Side-chain replacements in a minibinder against a BrnT family toxin

The target, a bacterial BrnT family toxin: MIFEWDETKSEACFHERGFDFAYAARAFFDPDRLVQADARHSYGEERYRLMDKIEQRLFVVVHTPRHEAMRIISARKANQRELRQYENRTRED

The starting binder, 66 residues long: QKKKELVFEFKFGKGISLKSVKIFIAFFIEFFPEIRKKSPNPEDLYELKQSKDKKNPSYTVRFNFQ

This is the structural model for those sequences.
């Protein structure tokens, strides 16, 4: 797997929210993750929201595929609506 | 194949710092306890390589679960 991100954004996330993109990247390996297209396309690029629990807390990682890489755009804690969405869609197949 | 030795290879794009790569390594080792059993020395658990482009380096990490 190939990762890309803006290190300045990752540092800002750490200072504002207490975690960085290196921490959030773990979510890509969780089989219980939920991935959805991000309706807030601005762009010509497809963006996706990955929702995953890390240490008992639900996070949202916005990312875009770039050829061979996965670019992390942003990471934050999920809001209440997203938590309900995750809980309604979480099941093992 | 599930019983085969697992090799996880992660490439980090240009601009991602060595500090961030080391943070990722620590979290990855933490969440795969089978890796920790191979050696108490974390440096034995992965291989870290830097690209040849010294002006804009990128990093590759490989974990071997056997």
């Amino acid at each position: 797997m190939i990762f890309e991100w803006d290190e300045t954004k990752s540092e800002a996330c750490f200072h504002e929210r207490g975690f960085d993109f290196a921490y959030a990247a773990r979510a890509f390996f969780d089989p219980d993750r939920l991935v959805q297209a991000d309706a807030r396309h601005s762009y010509g690029e497809e963006r996706y929201r990955l929702m995953d629990k890390i240490e008992q807390r639900l996070f949202v990682v916005v990312h875009t595929p770039r050829h061979e890489a996965m670019r992390i755009i942003s990471a934050r804690k999920a809001n209440q609506r997203e938590l309900r969405q995750y809980e309604n869609r979480t099941r093992e197949d | 194949q599930k019983k085969k030795e697992l090799v996880f290879e992660f490439k980090f794009g240009k601009g991602i710092s060595l500090k961030s790569v080391k943070i990722f390594i620590a979290f990855f080792i933490e969440f795969f306890p089978e890796i920790r059993k191979k050696s108490p020395n974390p440096e034995d658990l992965y291989e870290l390589k830097q690209s040849k482009d010294k002006k804009n380096p990128s990093y590759t990490v490989r974990f071997n679960f056997q």

The site combines the target's first strand (M1 to E4), the nearby W5 and E7, and a helical face running from A22 to F29. The binder pairs its first strand with the target's through backbone hydrogen bonds, passes a loop by target W5 and E7, and lays its first helix against the helical face.

All structures and binding outcomes here are computer predictions, not measurements. Each round makes replacements in the current lead, the best binder so far, and they carry forward only if the variant ranks better. Residues belong to the binder unless marked as the target's.

Round 1 combines F12T and I23Y. In the strand, F12 rests against target F3 and W5, while I23 in the helix touches target A22. Predicted binding is greatly reduced, and no reliable pose emerges. Threonine may be too small to cover the aromatic pair, though either replacement could be responsible.

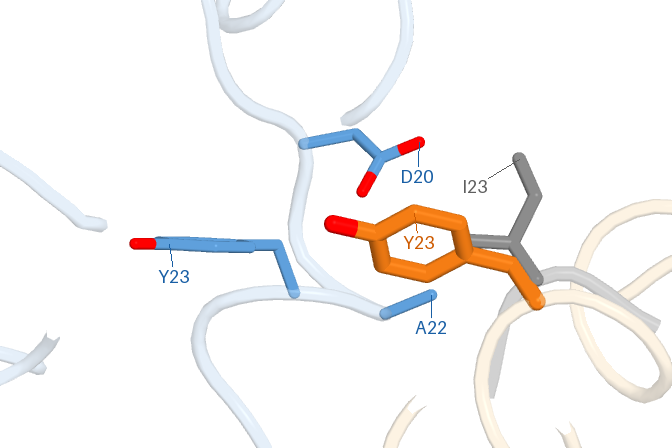
I23Y laid onto the earlier pose, with the old side chain gray, the new one orange and target D20, A22 and Y23 blue. Only one of the repeated predictions is pictured each time, with dashes for its possible hydrogen bonds; the text counts only contacts that most of the models share.

Round 2 makes E9M and F24D. The backbone of E9 pairs with target M1, and the helix residue F24 sits against target F3, A25 and F29. This variant ranks far worse and cannot be placed with confidence. Putting a charge into that hydrophobic patch is the likelier cause.

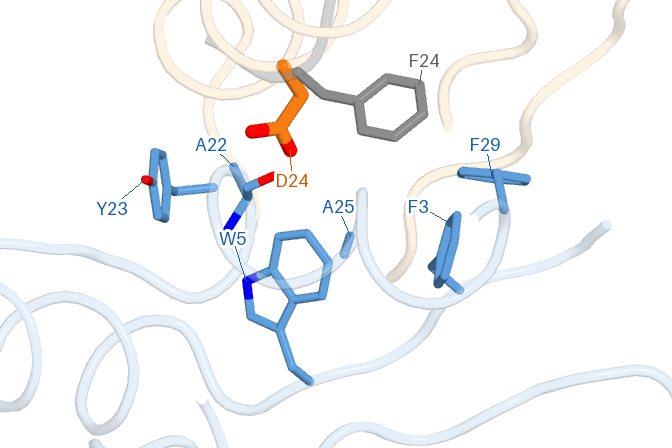
F24D laid onto the earlier pose, among target F3, W5, A22, Y23, A25 and F29.

Round 3 brings F10M, at a strand position touching target F29, and F31Q, at a helix position touching target R26. The pair is predicted to be beneficial and enters the current lead. Both new residues keep those partners, and F27 gains a hydrogen bond to target R26 involving the backbone. More flexible side chains may let the helix settle, but their effects cannot be separated.

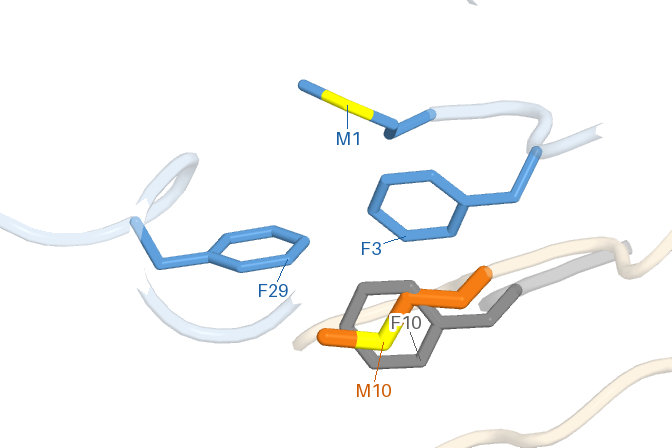
F10M beside target M1, F3 and F29.

Round 4 tries I16S and I23L. The loop residue I16 lies against target E4 and W5, and I23 against target A22. The modelled interaction gets much weaker. The binder shifts, S16 only grazes the target, L23 meets target Y23, and S17 and S20 lose their hydrogen bonds to target E7. A bulky hydrophobic residue at 16 may be what holds the loop in place.

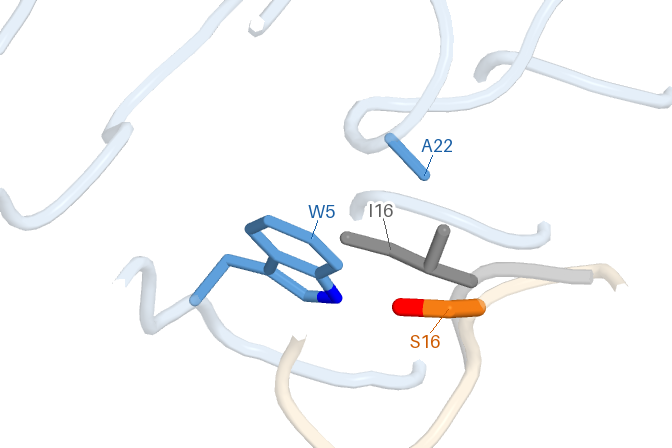
I16S near target W5 and A22, with the old binder laid onto the new pose.

Round 5 places S20M and F27Y in the helix. S20 hydrogen-bonds to target E7, while F27 contacts target Y23 and R26. The result ranks far worse, with no dependable pose. Methionine is larger than serine and lacks its hydroxyl, a plausible cause, although the tyrosine may contribute.

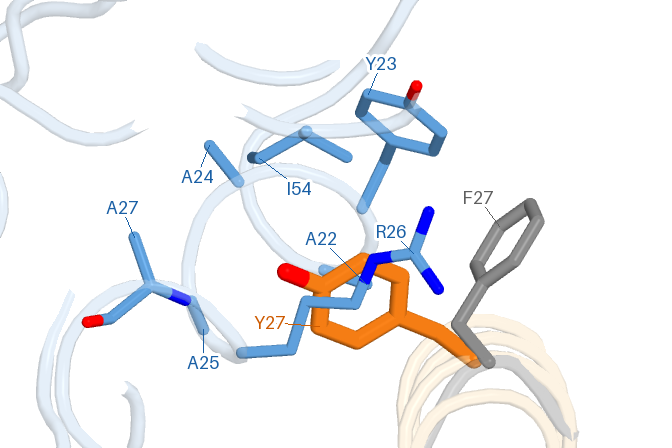
F27Y laid onto the earlier pose, near target A22 through A27 and I54.

Round 6 tests I23R alone, replacing the side chain that touches target A22. Predicted binding is essentially unchanged, so the current lead stays. R23 forms a salt bridge with target D20, while F27 picks up target A22 but loses its hydrogen bond to target R26. The gains and losses may simply cancel.

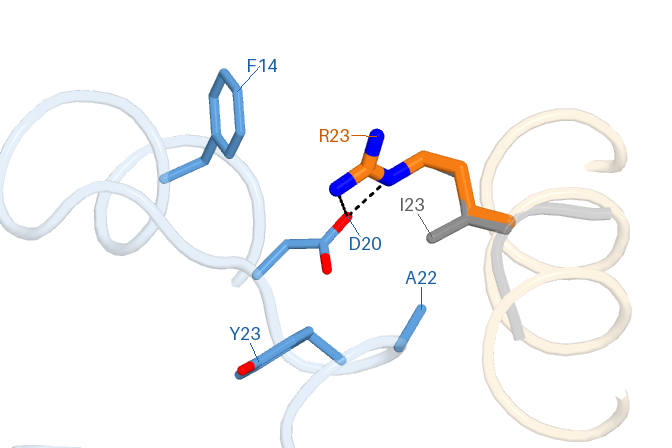
I23R with target F14, D20, A22 and Y23.

Round 7 pairs I23Y with F27D, changing the helix residues that cover target A22, Y23 and R26. The variant is predicted to bind more weakly. The new tyrosine just brushes target D20, and D27 touches target R26 without forming a salt bridge. Hydrophobic contact seems to be given up for little in return.

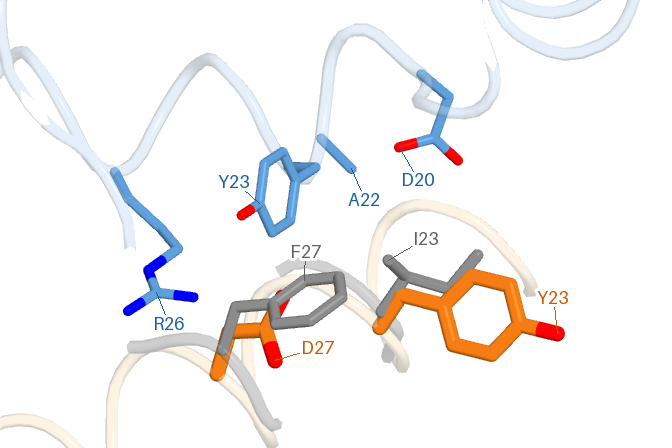
F27D and I23Y with target D20, A22, Y23 and R26.

Round 8 makes F12I and F28S. F12 lies on target F3 and W5, and the helix residue F28 on target F29. The combination is predicted to be strongly deleterious and leaves the pose uncertain. Losing aromatic packing from strand and helix together is a likely reason.

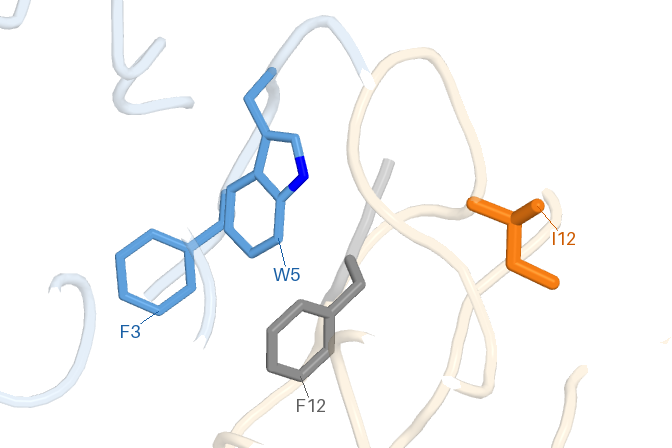
F12I laid onto the earlier pose, beside target F3 and W5.

Round 9 combines I16G and N64S. I16 contacts target E4 and W5, whereas N64, in the third strand, has no steady partner on the target. Predicted binding is sharply reduced, and the model finds no convincing placement. Suspicion falls on glycine, which removes the contacting side chain and may loosen the loop.

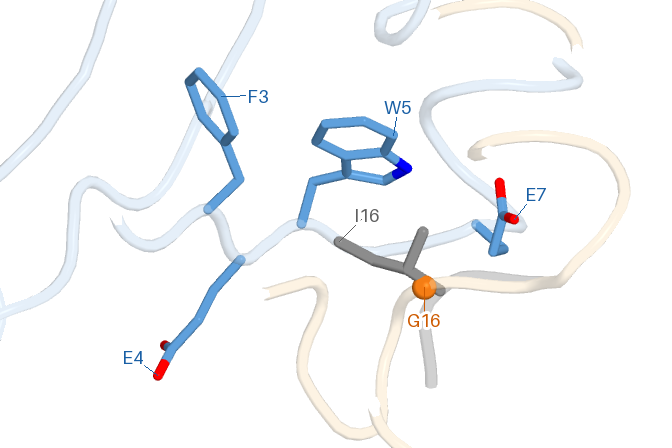
I16G laid onto the earlier pose, near target F3, E4, W5 and E7.

Round 10 introduces M10V and F28Y, both at positions touching target F29. The variant ranks better and becomes the current lead. V10 reaches target F3 as well as F29, and Y28 keeps its ring on target F29, although E9 loses its backbone bond to target M1. Valine's preference for strands may help, but neither replacement is tested alone.

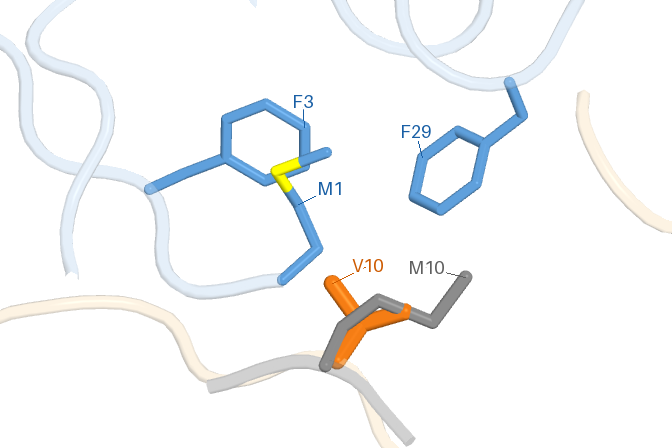
M10V beside target M1, F3 and F29.

Round 11 makes only S20H, replacing a serine that hydrogen-bonds to target E7. The design is predicted to bind far more weakly and has no trustworthy pose. Together with the methionine variant, this suggests that the position has room for a small polar group and little more.

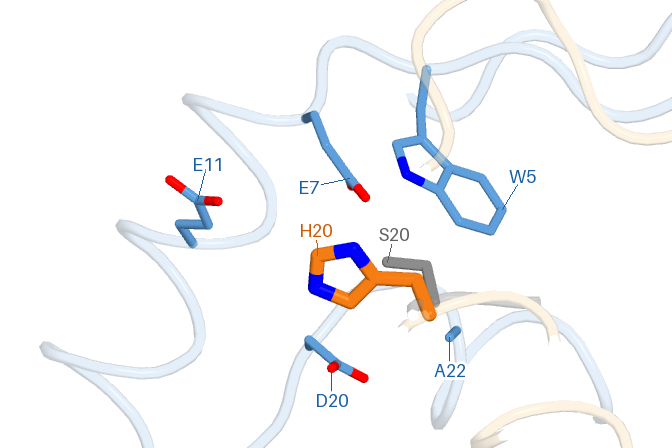
S20H laid onto the earlier pose, among target W5, E7, E11, D20 and A22.

Round 12 tries L6K, at a loop position with no lasting target contact. It is predicted to be neutral and is not kept. K6 makes no steady contact either. Elsewhere, K4 forms a salt bridge with target D30 and E5 a backbone bond with target F29, while V10 leaves that ring. Added contacts evidently need not improve the ranking.

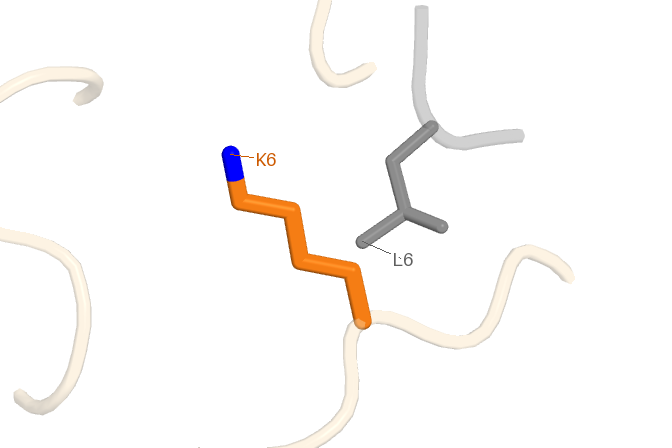
L6K, with the old binder laid onto the new pose and no target residue close enough to draw.

Round 13 tests F27S, removing a ring that lies on target Y23 and R26. Predicted binding is improved, and this variant takes over as the current lead. S27 keeps the backbone-mediated bond to target R26 and adds a side-chain hydrogen bond to it, while Q31 loses touch with that arginine. A compact hydroxyl probably suits it better than a ring does. The earlier aspartate showed no such bond, though it came with another replacement.

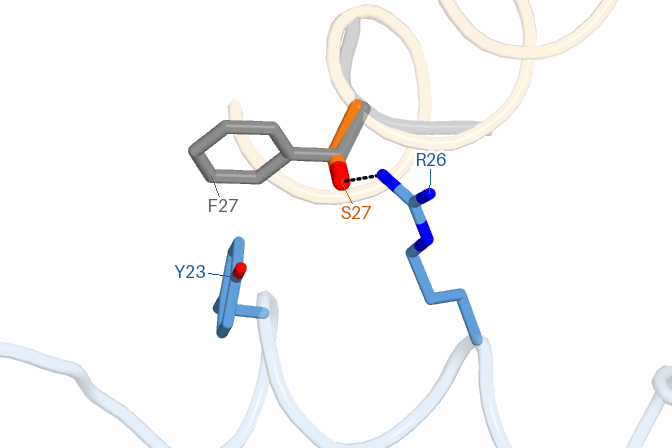
F27S beside target Y23 and R26.

Round 14 combines F12P and Y28F. F12 covers target F3 and W5, and Y28 touches target F29. The modelled interaction gets far weaker, with no clear pose. Since earlier leads carry F28, proline is the likelier cause: it removes the ring at 12 and fits poorly in a strand.

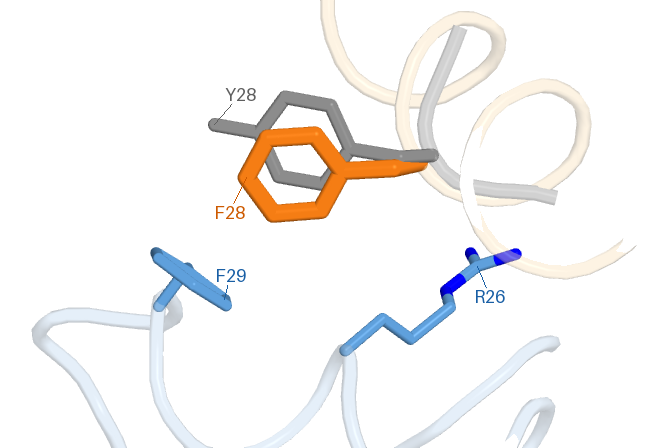
Y28F laid onto the earlier pose, beside target R26 and F29.

Round 15 joins I16A to I23R. I16 now contacts target F3, E4 and W5, and I23 still touches target A22. The variant ranks far worse. In a shifted pose, A16 retains only target W5, and the S17 backbone and S20 lose their bonds to target E7, although R23 again pairs with target D20. Because I23R alone was neutral in an earlier lead, the smaller residue at 16 is probably responsible.

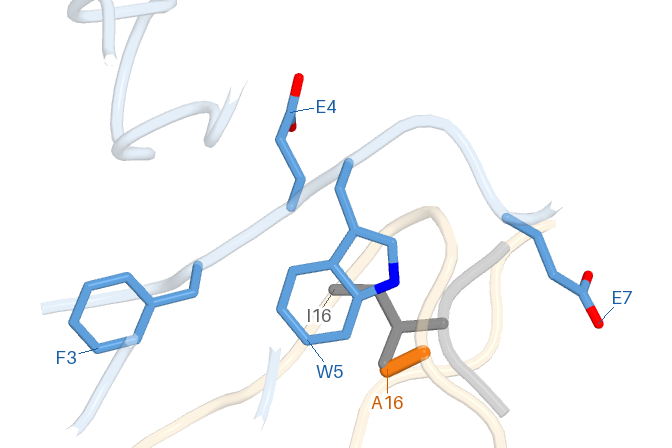
I16A with target F3, E4, W5 and E7.

Round 16 makes K11P and F12I in the strand. K11 pairs its backbone with target M1 and F3 and leans on target I2, while F12 meets target F3 and W5. These replacements are predicted to be highly deleterious, and the binder cannot be reliably positioned. Proline lacks the amide hydrogen needed for that pairing, and isoleucine may add to the damage.

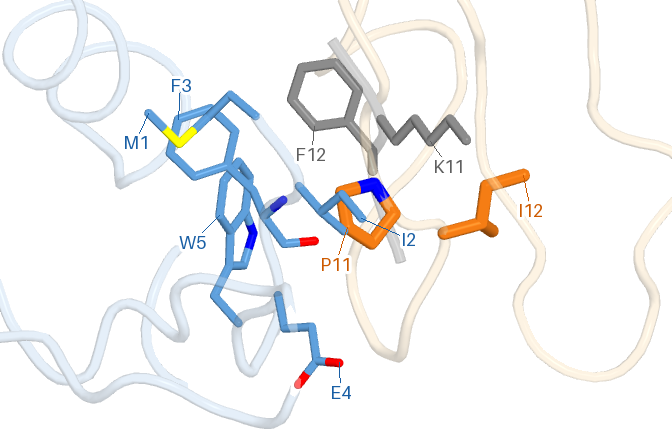
K11P and F12I laid onto the earlier pose, along target M1 through W5.

Round 17 makes the loop replacements S17T and P42L. S17 hydrogen-bonds to target E7 through backbone and side chain, and P42 has no stable target contact. Predicted binding is about the same, leaving the current lead in place. T17 preserves those bonds and also rests against target E7, presumably because it retains a hydroxyl, while L42 finds no steady partner.

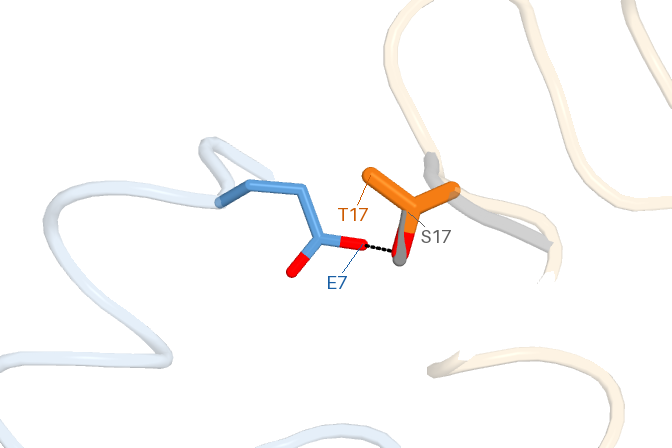
S17T beside target E7.

The best design overall comes from round 13. It carries F10V, F27S, F28Y and F31Q relative to the start and ranks far better than that design, with a confidently predicted interface.

Its sequence: QKKKELVFEVKFGKGISLKSVKIFIASYIEQFPEIRKKSPNPEDLYELKQSKDKKNPSYTVRFNFQ

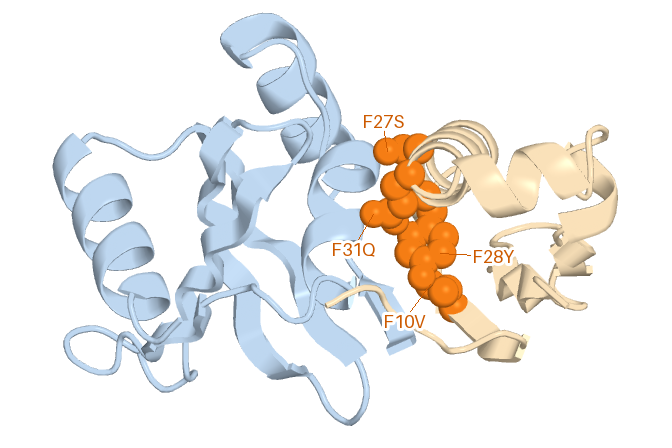
The final complex, with the target pale blue, the binder pale orange and side chains that differ from the start as orange spheres.

Against this target, the predictions favor a binder whose backbone at K11 and G13 pairs with the target's first strand, backed by hydrophobic cover for target F3, W5 and F29. That cover comes from valine at 10, a bulky aliphatic residue at 16, and aromatic rings at 8, 12, 24 and 28. They also favor small hydroxyl-bearing side chains opposite the charged residues: serine or threonine at 17 and serine at 20 for target E7, and serine at 27 for target R26. Position 31 does not need a ring, and position 23 accepts isoleucine or arginine, with no predicted gain from the salt bridge.

The predictions argue against bulk at 20, proline in the pairing strand, smaller side chains at 12 or 16, and a negative charge at 24. Only the first of these warnings rests on a single replacement, and the others are inferred from pairs.